# Side-chain recognition between a nanobody and a Moorena lectin

The target is a lectin from Moorena.

Target sequence: MATFKSVSGDDHEHIYGGVDQNGKMWGEGFTVTKGDPGCYTITFNPDKQFREKPGVVASVYVDENNTYSVPNLSVSVSNVSVSSFDCYTTNEDGDLKRAPFTFIAFGEKKK

Starting nanobody, numbered sequentially along the chain: QVQLVESGGGLVQAGGSLRLSCAASGFDFGLYPMAWYRQAPGKQRELVAAIHNLGLKYYADFVKGRFTISRGNAKNTVYLQMNSLSVEDTAVYYCATWIKDEGGRPHQYWGQGTQVTVSS

The two are predicted to dock like this:
């Protein structure tokens, strides 16, 4: 039987949303800065920061109403810190190209 | 204290080549992207090429394979090799980077530029 620690527990924060070529599609607790094409920084609001580096997962987002068709797009997470992380989107040739994506950032809350 | 200093510009005949360099200081160069922009008289500044700190690259469509961006992290320097130059490439070329502030928000920084003049 696994017992999950809650009484001595670390409070957790999760920040999640969607990002596209126009910036934030949805979500709370962060802002988006679009850098060079295919480069994004997700900056956590000051009240939503982590005690240590969070875990971050991102996935390319395919909107079924989008006439945009780019097969074999990839998203990569980089430069994760308590206050921000970067995403880079690329095509099948490894060239940077803007693409929508979703993400989840999860970790212990900053005290 | 962020400094970006471009060099290698000059006068070159059409069809010729130049190599631009941008020496960077005041930040941990290997952690940040670098880019080259250009501005011709009367035109808006436009992105030419960018290189991510992991080596991923972007080129504007007008480059058409003629330019190559690269970086030498040991020398804190970004390069732009420009081949097959034409009169339309005449502009001031600027080095730029995005650096995060203490709250994690990136801000863009620029060098002073180097003039490239292509004669017919």
């Amino acid at each position: 039987m696994a017992t999950f620690k809650s009484v001595s527990g670390d409070d957790h924060e999760h920040i999640y949303g969607g990002v596209d070529q126009n910036g934030k599609m949805w979500g709370e607790g962060f802002t988006v800065t679009k850098g060079d094409p295919g480069c994004y920084t997700i900056t956590f609001n000051p009240d939503k920061q982590f005690r240590e580096k969070p875990g971050v997962v991102a996935s390319v987002y395919v909107d079924e109403n989008n006439t945009y068709s780019v097969p074999n797009l990839s998203v990569s997470v980089s430069n994760v810190s308590v206050s921000s992380f970067d995403c880079y989107t690329t095509n099948e040739d490894g060239d940077l190209k803007r693409a929508p994506f979703t993400f989840i950032a999860f970790g212990e809350k900053k005290k | 204290q962020v400094q970006l200093v471009e060099s290698g510009g000059g006068l070159v005949q059409a069809g010729g080549s130049l190599r631009l360099s941008c020496a960077a200081s005041g930040f941990d160069f290997g952690l940040y992207p670098m880019a080259w922009y250009r501005q011709a008289p009367g035109k808006q500044r436009e992105l030419v090429a960018a290189i991510h700190n992991l080596g991923l690259k972007y080129y504007a469509d007008f480059v058409k394979g003629r330019f190559t961006i690269s970086r030498g992290n040991a020398k804190n320097t970004v390069y732009l090799q420009m081949n097959s130059l034409s009169v339309e490439d005449t502009a001031v070329y600027y080095c730029a980077t995005w650096i995060k502030d203490e709250g994690g928000r990136p801000h863009q920084y620029w060098g002073q530029g180097t003039q490239v003049t292509v004669s017919s």

All structures and changes in binding described here come from prediction, and none has been measured.

## 1. H52→W

The H52→W mutant is predicted to lose affinity. The mutation replaces an imidazole in the binder's CDR2 loop with a bulkier indole. Neither version adopts a reliable pose on the lectin, so contacts cannot explain the loss. The starting design remains the baseline, the best design so far.

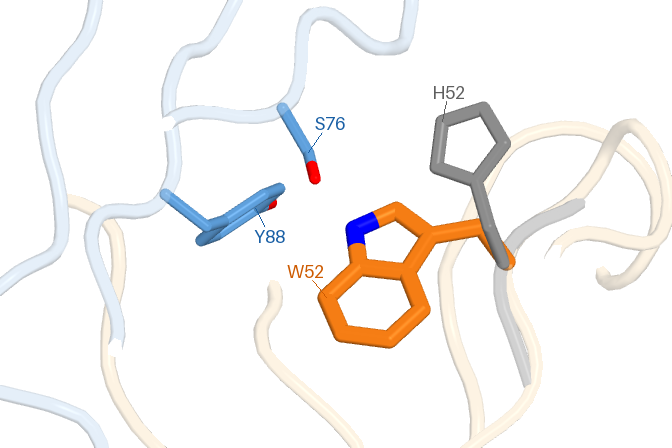
H52→W near target S76 and Y88, with the old binder overlaid on the new pose, the old side chain gray, the new one orange and target residues blue. Each close-up shows one of several predicted models, with close polar atoms joined by dashes; only those that persist from model to model count as bonds in the text.

## 2. K100→H and R105→T

Following K100→H and R105→T, the modelled complex is less stable. Two long, positively charged side chains in CDR3 become shorter and largely neutral. The binding geometry is still uncertain, leaving the roles of charge and reach unresolved, and both mutations are dropped.

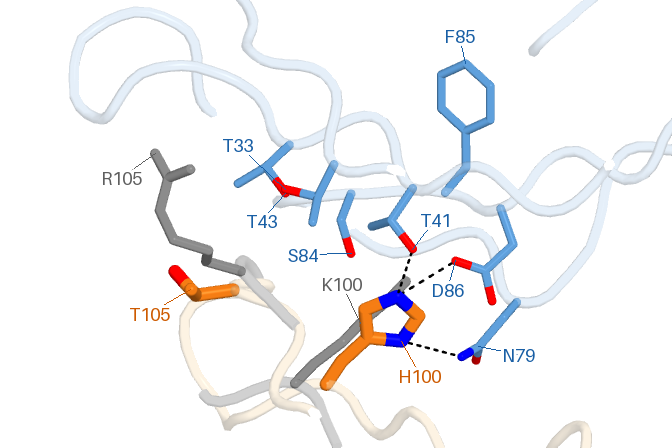
K100→H and R105→T with target T33, T43, N79, S84 and D86.

## 3. G103→Y and R105→G

Combining G103→Y with R105→G appears detrimental to predicted binding. CDR3 gains an aromatic ring, loses a charge and has a flexible glycine in a different place. This could reshape the loop, but there is no dependable pose to confirm it. The baseline stands.

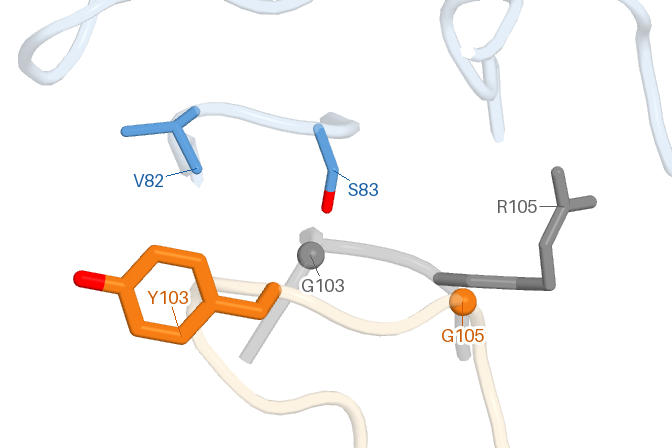
G103→Y and R105→G near target V82 and S83, with the old binder overlaid on the new pose.

## 4. P106→L

The binder carrying P106→L underperforms the baseline in computed binding. Proline restricts the backbone, so leucine may leave CDR3 more mobile and costlier to order. That remains conjecture, since neither design has a well-defined placement. Proline is retained.

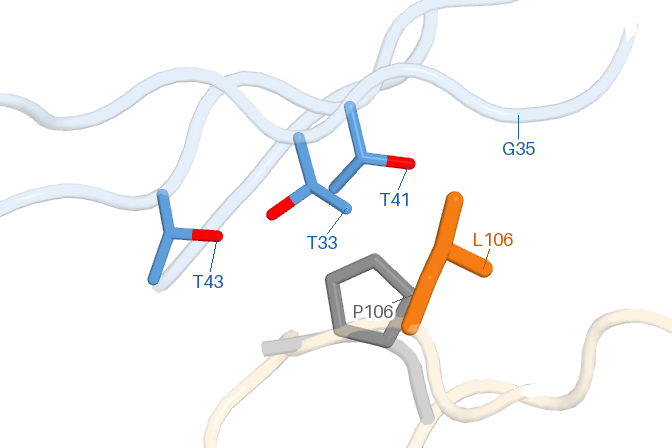
P106→L with target T33, G35, T41 and T43.

## 5. W98→R and K100→L

The mutant with W98→R and K100→L loses predicted affinity. In CDR3, an aromatic side chain becomes cationic while a nearby cationic one becomes hydrophobic. No trustworthy contacts are available to separate these effects, and neither mutation is kept.

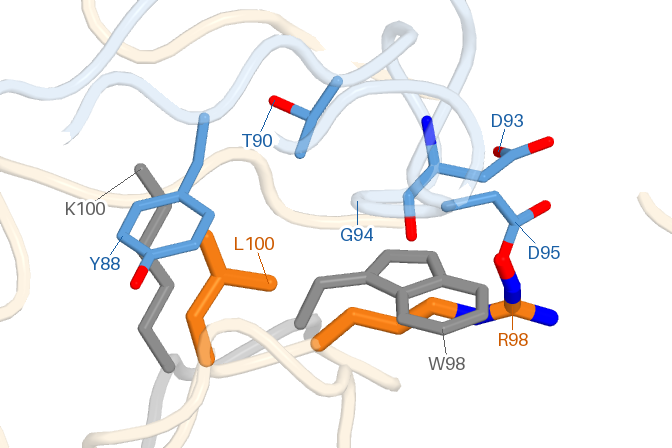
W98→R and K100→L near target Y88, T90, D93 and D95, with the old binder overlaid on the new pose.

## 6. L56→Y and R105→Y

After L56→Y and R105→Y, the complex is predicted to be more stable. The binder now takes up a well-defined pose. Its Y56, in CDR2, lies against target T90, G94 and L96, while its Y105, in CDR3, rests on target T43.

Broad tyrosine rings can cover small residues and exposed backbone, which may help anchor both loops. The gain belongs to the pair, and both mutations enter the baseline.

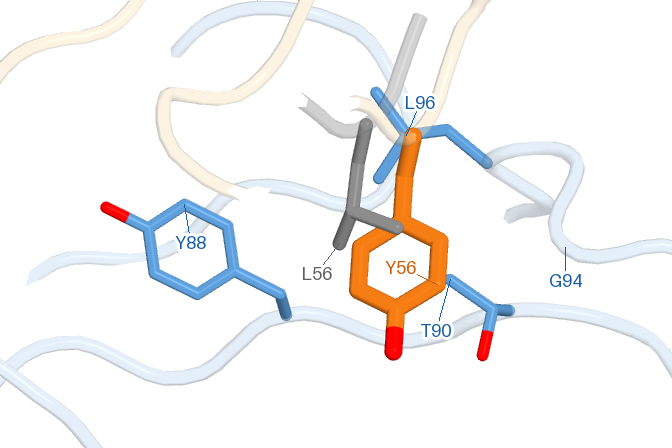
L56→Y with target Y88, T90, G94 and L96.

## 7. Y58→Q and P106→L

Together, Y58→Q and P106→L appear highly detrimental to modelled binding. In the baseline, Y58 of CDR2 contacts target P37 and L96, and binder P106 sits against target T33 and T41. The mutant no longer has a reliable pose.

Glutamine lacks the ring that meets those nonpolar side chains, and leucine removes proline's backbone constraint. Either could be responsible, and both are discarded.

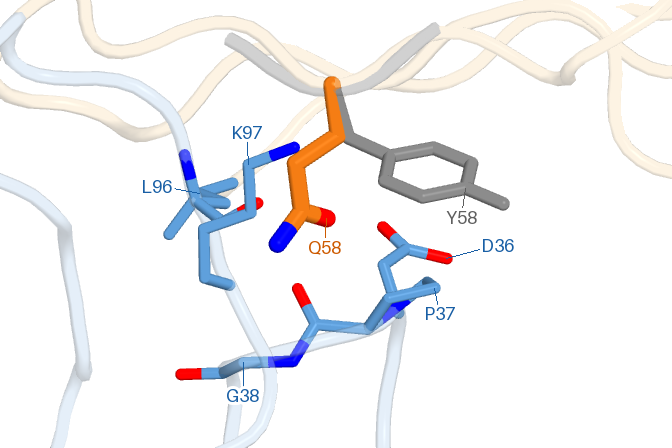
Y58→Q near target P37 and L96, with the mutant overlaid on the earlier pose.

## 8. G104→H and Y105→S

Carrying G104→H and Y105→S, the binder falls far short of the baseline in predicted binding. Both CDR3 positions originally engage target T43, G104 through a backbone hydrogen bond and Y105 through packing. After mutation, the binder's placement becomes uncertain.

Histidine may disfavor a turn that glycine permits, while serine offers much less surface than tyrosine. The baseline is unchanged.

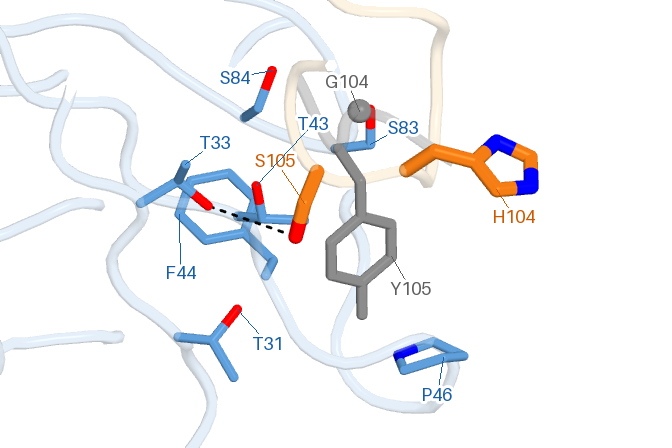
G104→H and Y105→S with target T31, T33, T43, P46 and S84.

## 9. I99→V

The I99→V mutant gains predicted affinity. Neither side chain at this CDR3 position makes a lasting contact with the lectin, but binder Y56 now also packs against target Y88. Removing a methylene group may let the loops settle differently, an indirect effect whose mechanism the contacts do not establish. V99 joins the baseline.

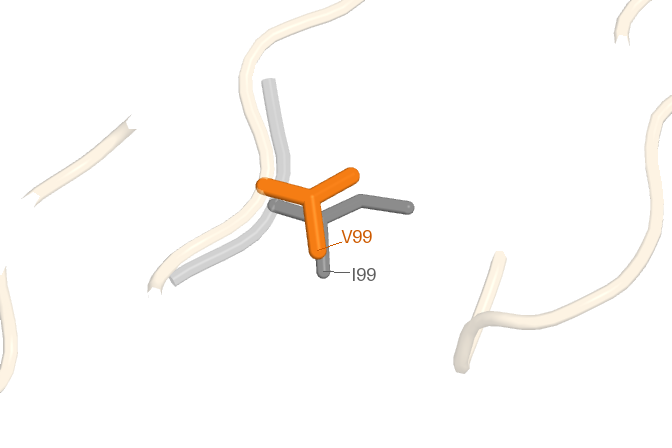
I99→V, with no target residue near enough to be drawn.

## 10. A35→Q and G104→N

With A35→Q and G104→N, the computed complex is much less stable. Binder A35, in CDR1, only grazes target D36, and the backbone of binder G104 hydrogen-bonds to target T43. Enlarging both residues leaves no dependable pose. Crowding at the first site or backbone strain at the second could account for this, and both small residues stay.

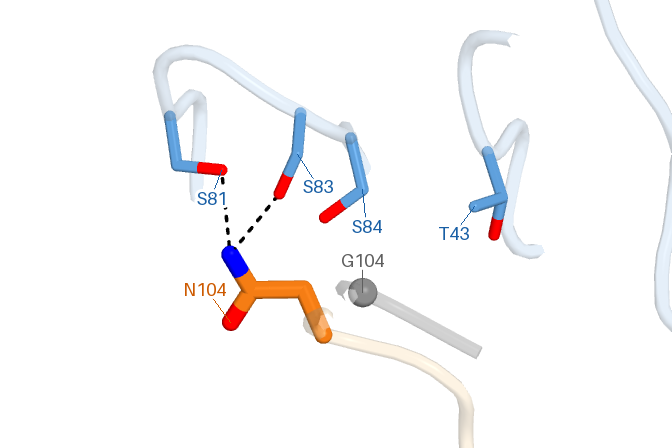
G104→N with target T43, S81, S83 and S84.

## 11. L31→F and Y58→F

The combination of L31→F and Y58→F appears inconsequential for predicted binding. Binder residue 31, in CDR1, hydrogen-bonds to target N79 through its backbone, and phenylalanine preserves this bond. Binder F58 covers target P37 and L96 as tyrosine does, suggesting that the ring matters more than the hydroxyl. The mutant does not replace the baseline.

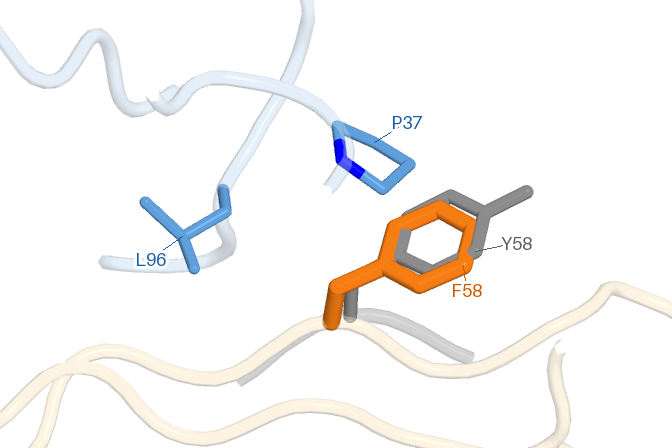
Y58→F with target P37 and L96.

## 12. L31→F and H52→T

The binder bearing L31→F and H52→T far outperforms the baseline in modelled binding. Its F31 keeps the backbone bond to target N79. Where binder H52 contacts target Y88, T52 meets both Y88 and L96. The neighboring binder residue, N53, now hydrogen-bonds to target S78 and Y88 and also packs against Y88.

A compact, β-branched threonine may let CDR2 seat more closely, consistent with the poorer result for bulky tryptophan. The neutral outcome of mutant 11 also points away from L31→F, although neither mutation is tested alone. Both are carried forward.

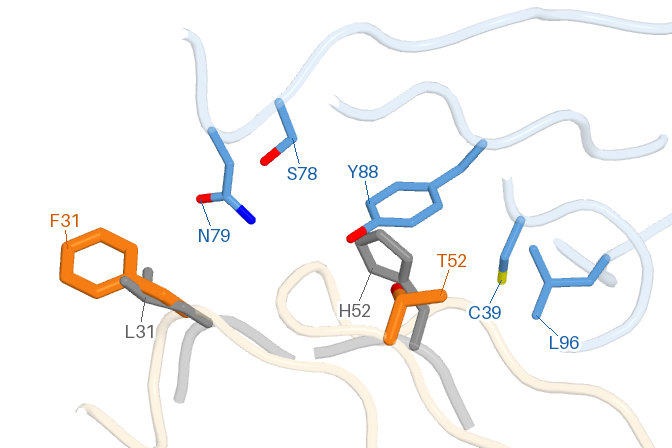
H52→T and L31→F with target S78, N79, Y88 and L96.

## 13. K100→S and Y105→W

The mutant with K100→S and Y105→W suffers a large loss of predicted affinity. In the baseline, binder K100 forms a salt bridge with target D86 and a hydrogen bond to target S84, while binder Y105 rests on target T43. The mutant cannot be placed with confidence.

Serine has neither the charge nor the reach of lysine, and tryptophan may fit poorly in tyrosine's place. Their effects cannot be separated, and neither is kept.

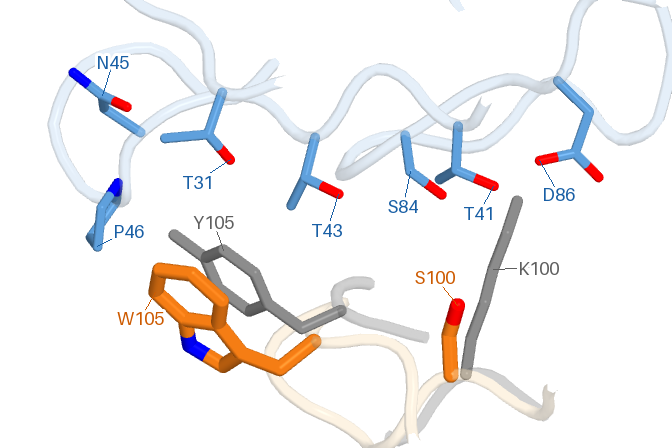
K100→S and Y105→W near target T43, S84 and D86, with the mutant overlaid on the earlier pose.

## 14. F31→Y

Following F31→Y, the modelled complex is about equally stable. The hydrogen bond to target N79 persists, as expected for a contact made by the CDR1 main chain, and the added hydroxyl finds no partner on the lectin. The baseline keeps F31.

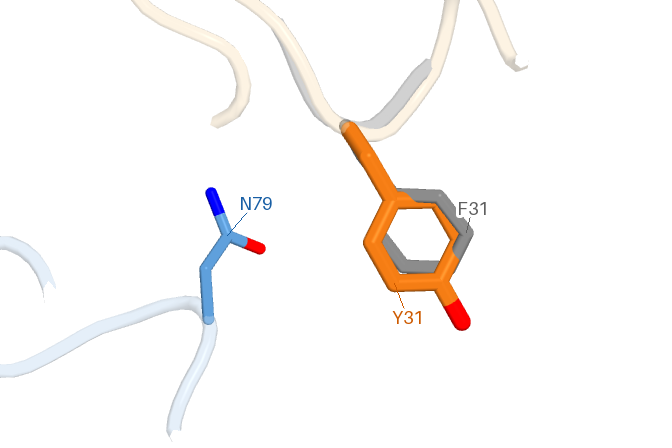
F31→Y beside target N79.

## 15. Y56→N

Y56→N appears severely detrimental to computed binding. In the baseline, binder Y56 hydrogen-bonds to target S76 and packs among S76, Y88, T90, G94 and L96. Asparagine maintains no stable contact, and the bond from binder N53 to target S78 also disappears.

The short amide probably cannot span this patch, whereas tyrosine supplies both a broad surface and a distant hydroxyl. The loss at N53 suggests that the ring also steadies the rest of CDR2. Y56 stays.

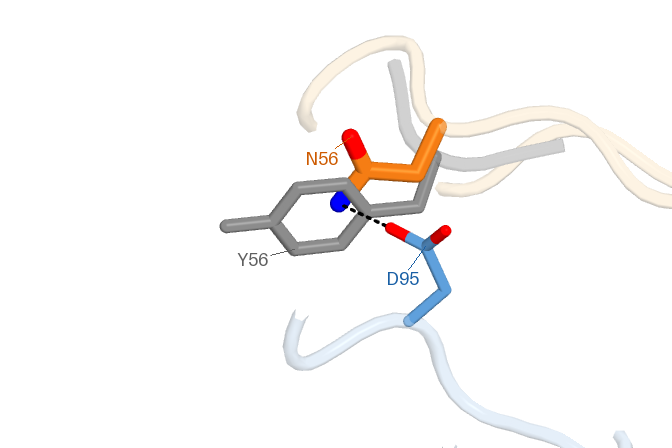
Y56→N near target D95, with the old binder overlaid on the new pose.

## 16. F31→D

The binder carrying F31→D roughly matches the baseline in predicted binding. Even with a small acid in place of the aromatic ring, the backbone bond to target N79 survives. Its persistence with leucine, phenylalanine, tyrosine and aspartate suggests that the lectin mainly recognizes the main chain here. F31 is retained.

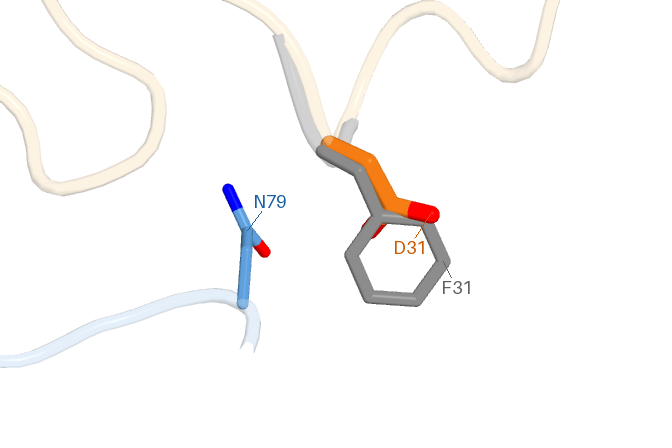
F31→D beside target N79.

## 17. K57→R and P106→L

The mutant with K57→R and P106→L is predicted to lose much of its affinity. In CDR2, R57 preserves the backbone-to-backbone hydrogen bond with target L96. In CDR3, L106 still touches target T33 but loses proline's contact with target T41. A new hydrogen bond from binder K100 to the backbone of target N79 evidently does not compensate.

Every mutant containing P106→L fares worse, which suggests that proline shapes the loop, although K57→R may contribute here. Both are discarded.

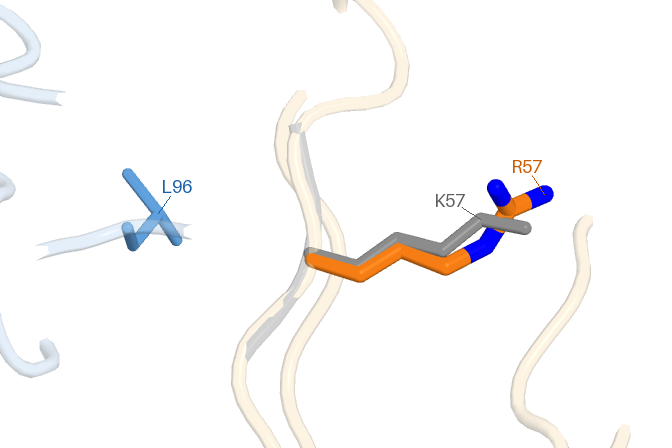
K57→R beside target L96.

## The resulting design

The best design overall is mutant 12, which differs from the start by L31→F, H52→T, L56→Y, I99→V and R105→Y. It has a confidently modelled interface and is predicted to bind far better than the starting nanobody.

Final sequence: QVQLVESGGGLVQAGGSLRLSCAASGFDFGFYPMAWYRQAPGKQRELVAAITNLGYKYYADFVKGRFTISRGNAKNTVYLQMNSLSVEDTAVYYCATWVKDEGGYPHQYWGQGTQVTVSS

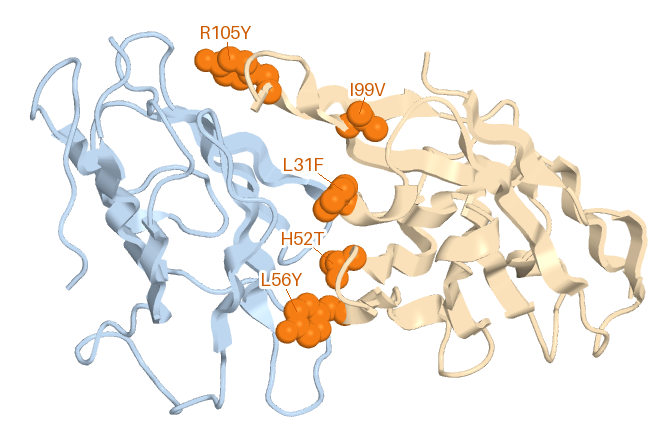
The whole final complex, with the target pale blue, the binder pale orange and side chains that differ from the start as orange spheres.

## What the lectin favors

In the binder's CDR2, the predictions favor tyrosine at 56 to span the target patch around S76, Y88 and L96. They also favor a compact threonine at 52, beside an N53 that hydrogen-bonds to target S78 and Y88, and an aromatic ring at 58 over target P37 and L96. Binder framework residues Y37 and L47 meet target D36 and P37, respectively, although their importance is untested.

In CDR3, the preferred arrangement has valine at 99, a positively charged lysine at 100 facing target D86, glycine at 104 and tyrosine at 105 against target T43, and proline at 106 over target T33 and T41. Binder W98 adds packing against target T33 and G35. Much of this evidence comes from paired mutations, so individual preferences are less certain.

Binder position 31 tolerates varied side chains. Elsewhere in the binder, the predictions argue against a bulky indole at 52, small polar replacements for the contacting rings or K100, larger residues at 35 and 104, and leucine in place of P106.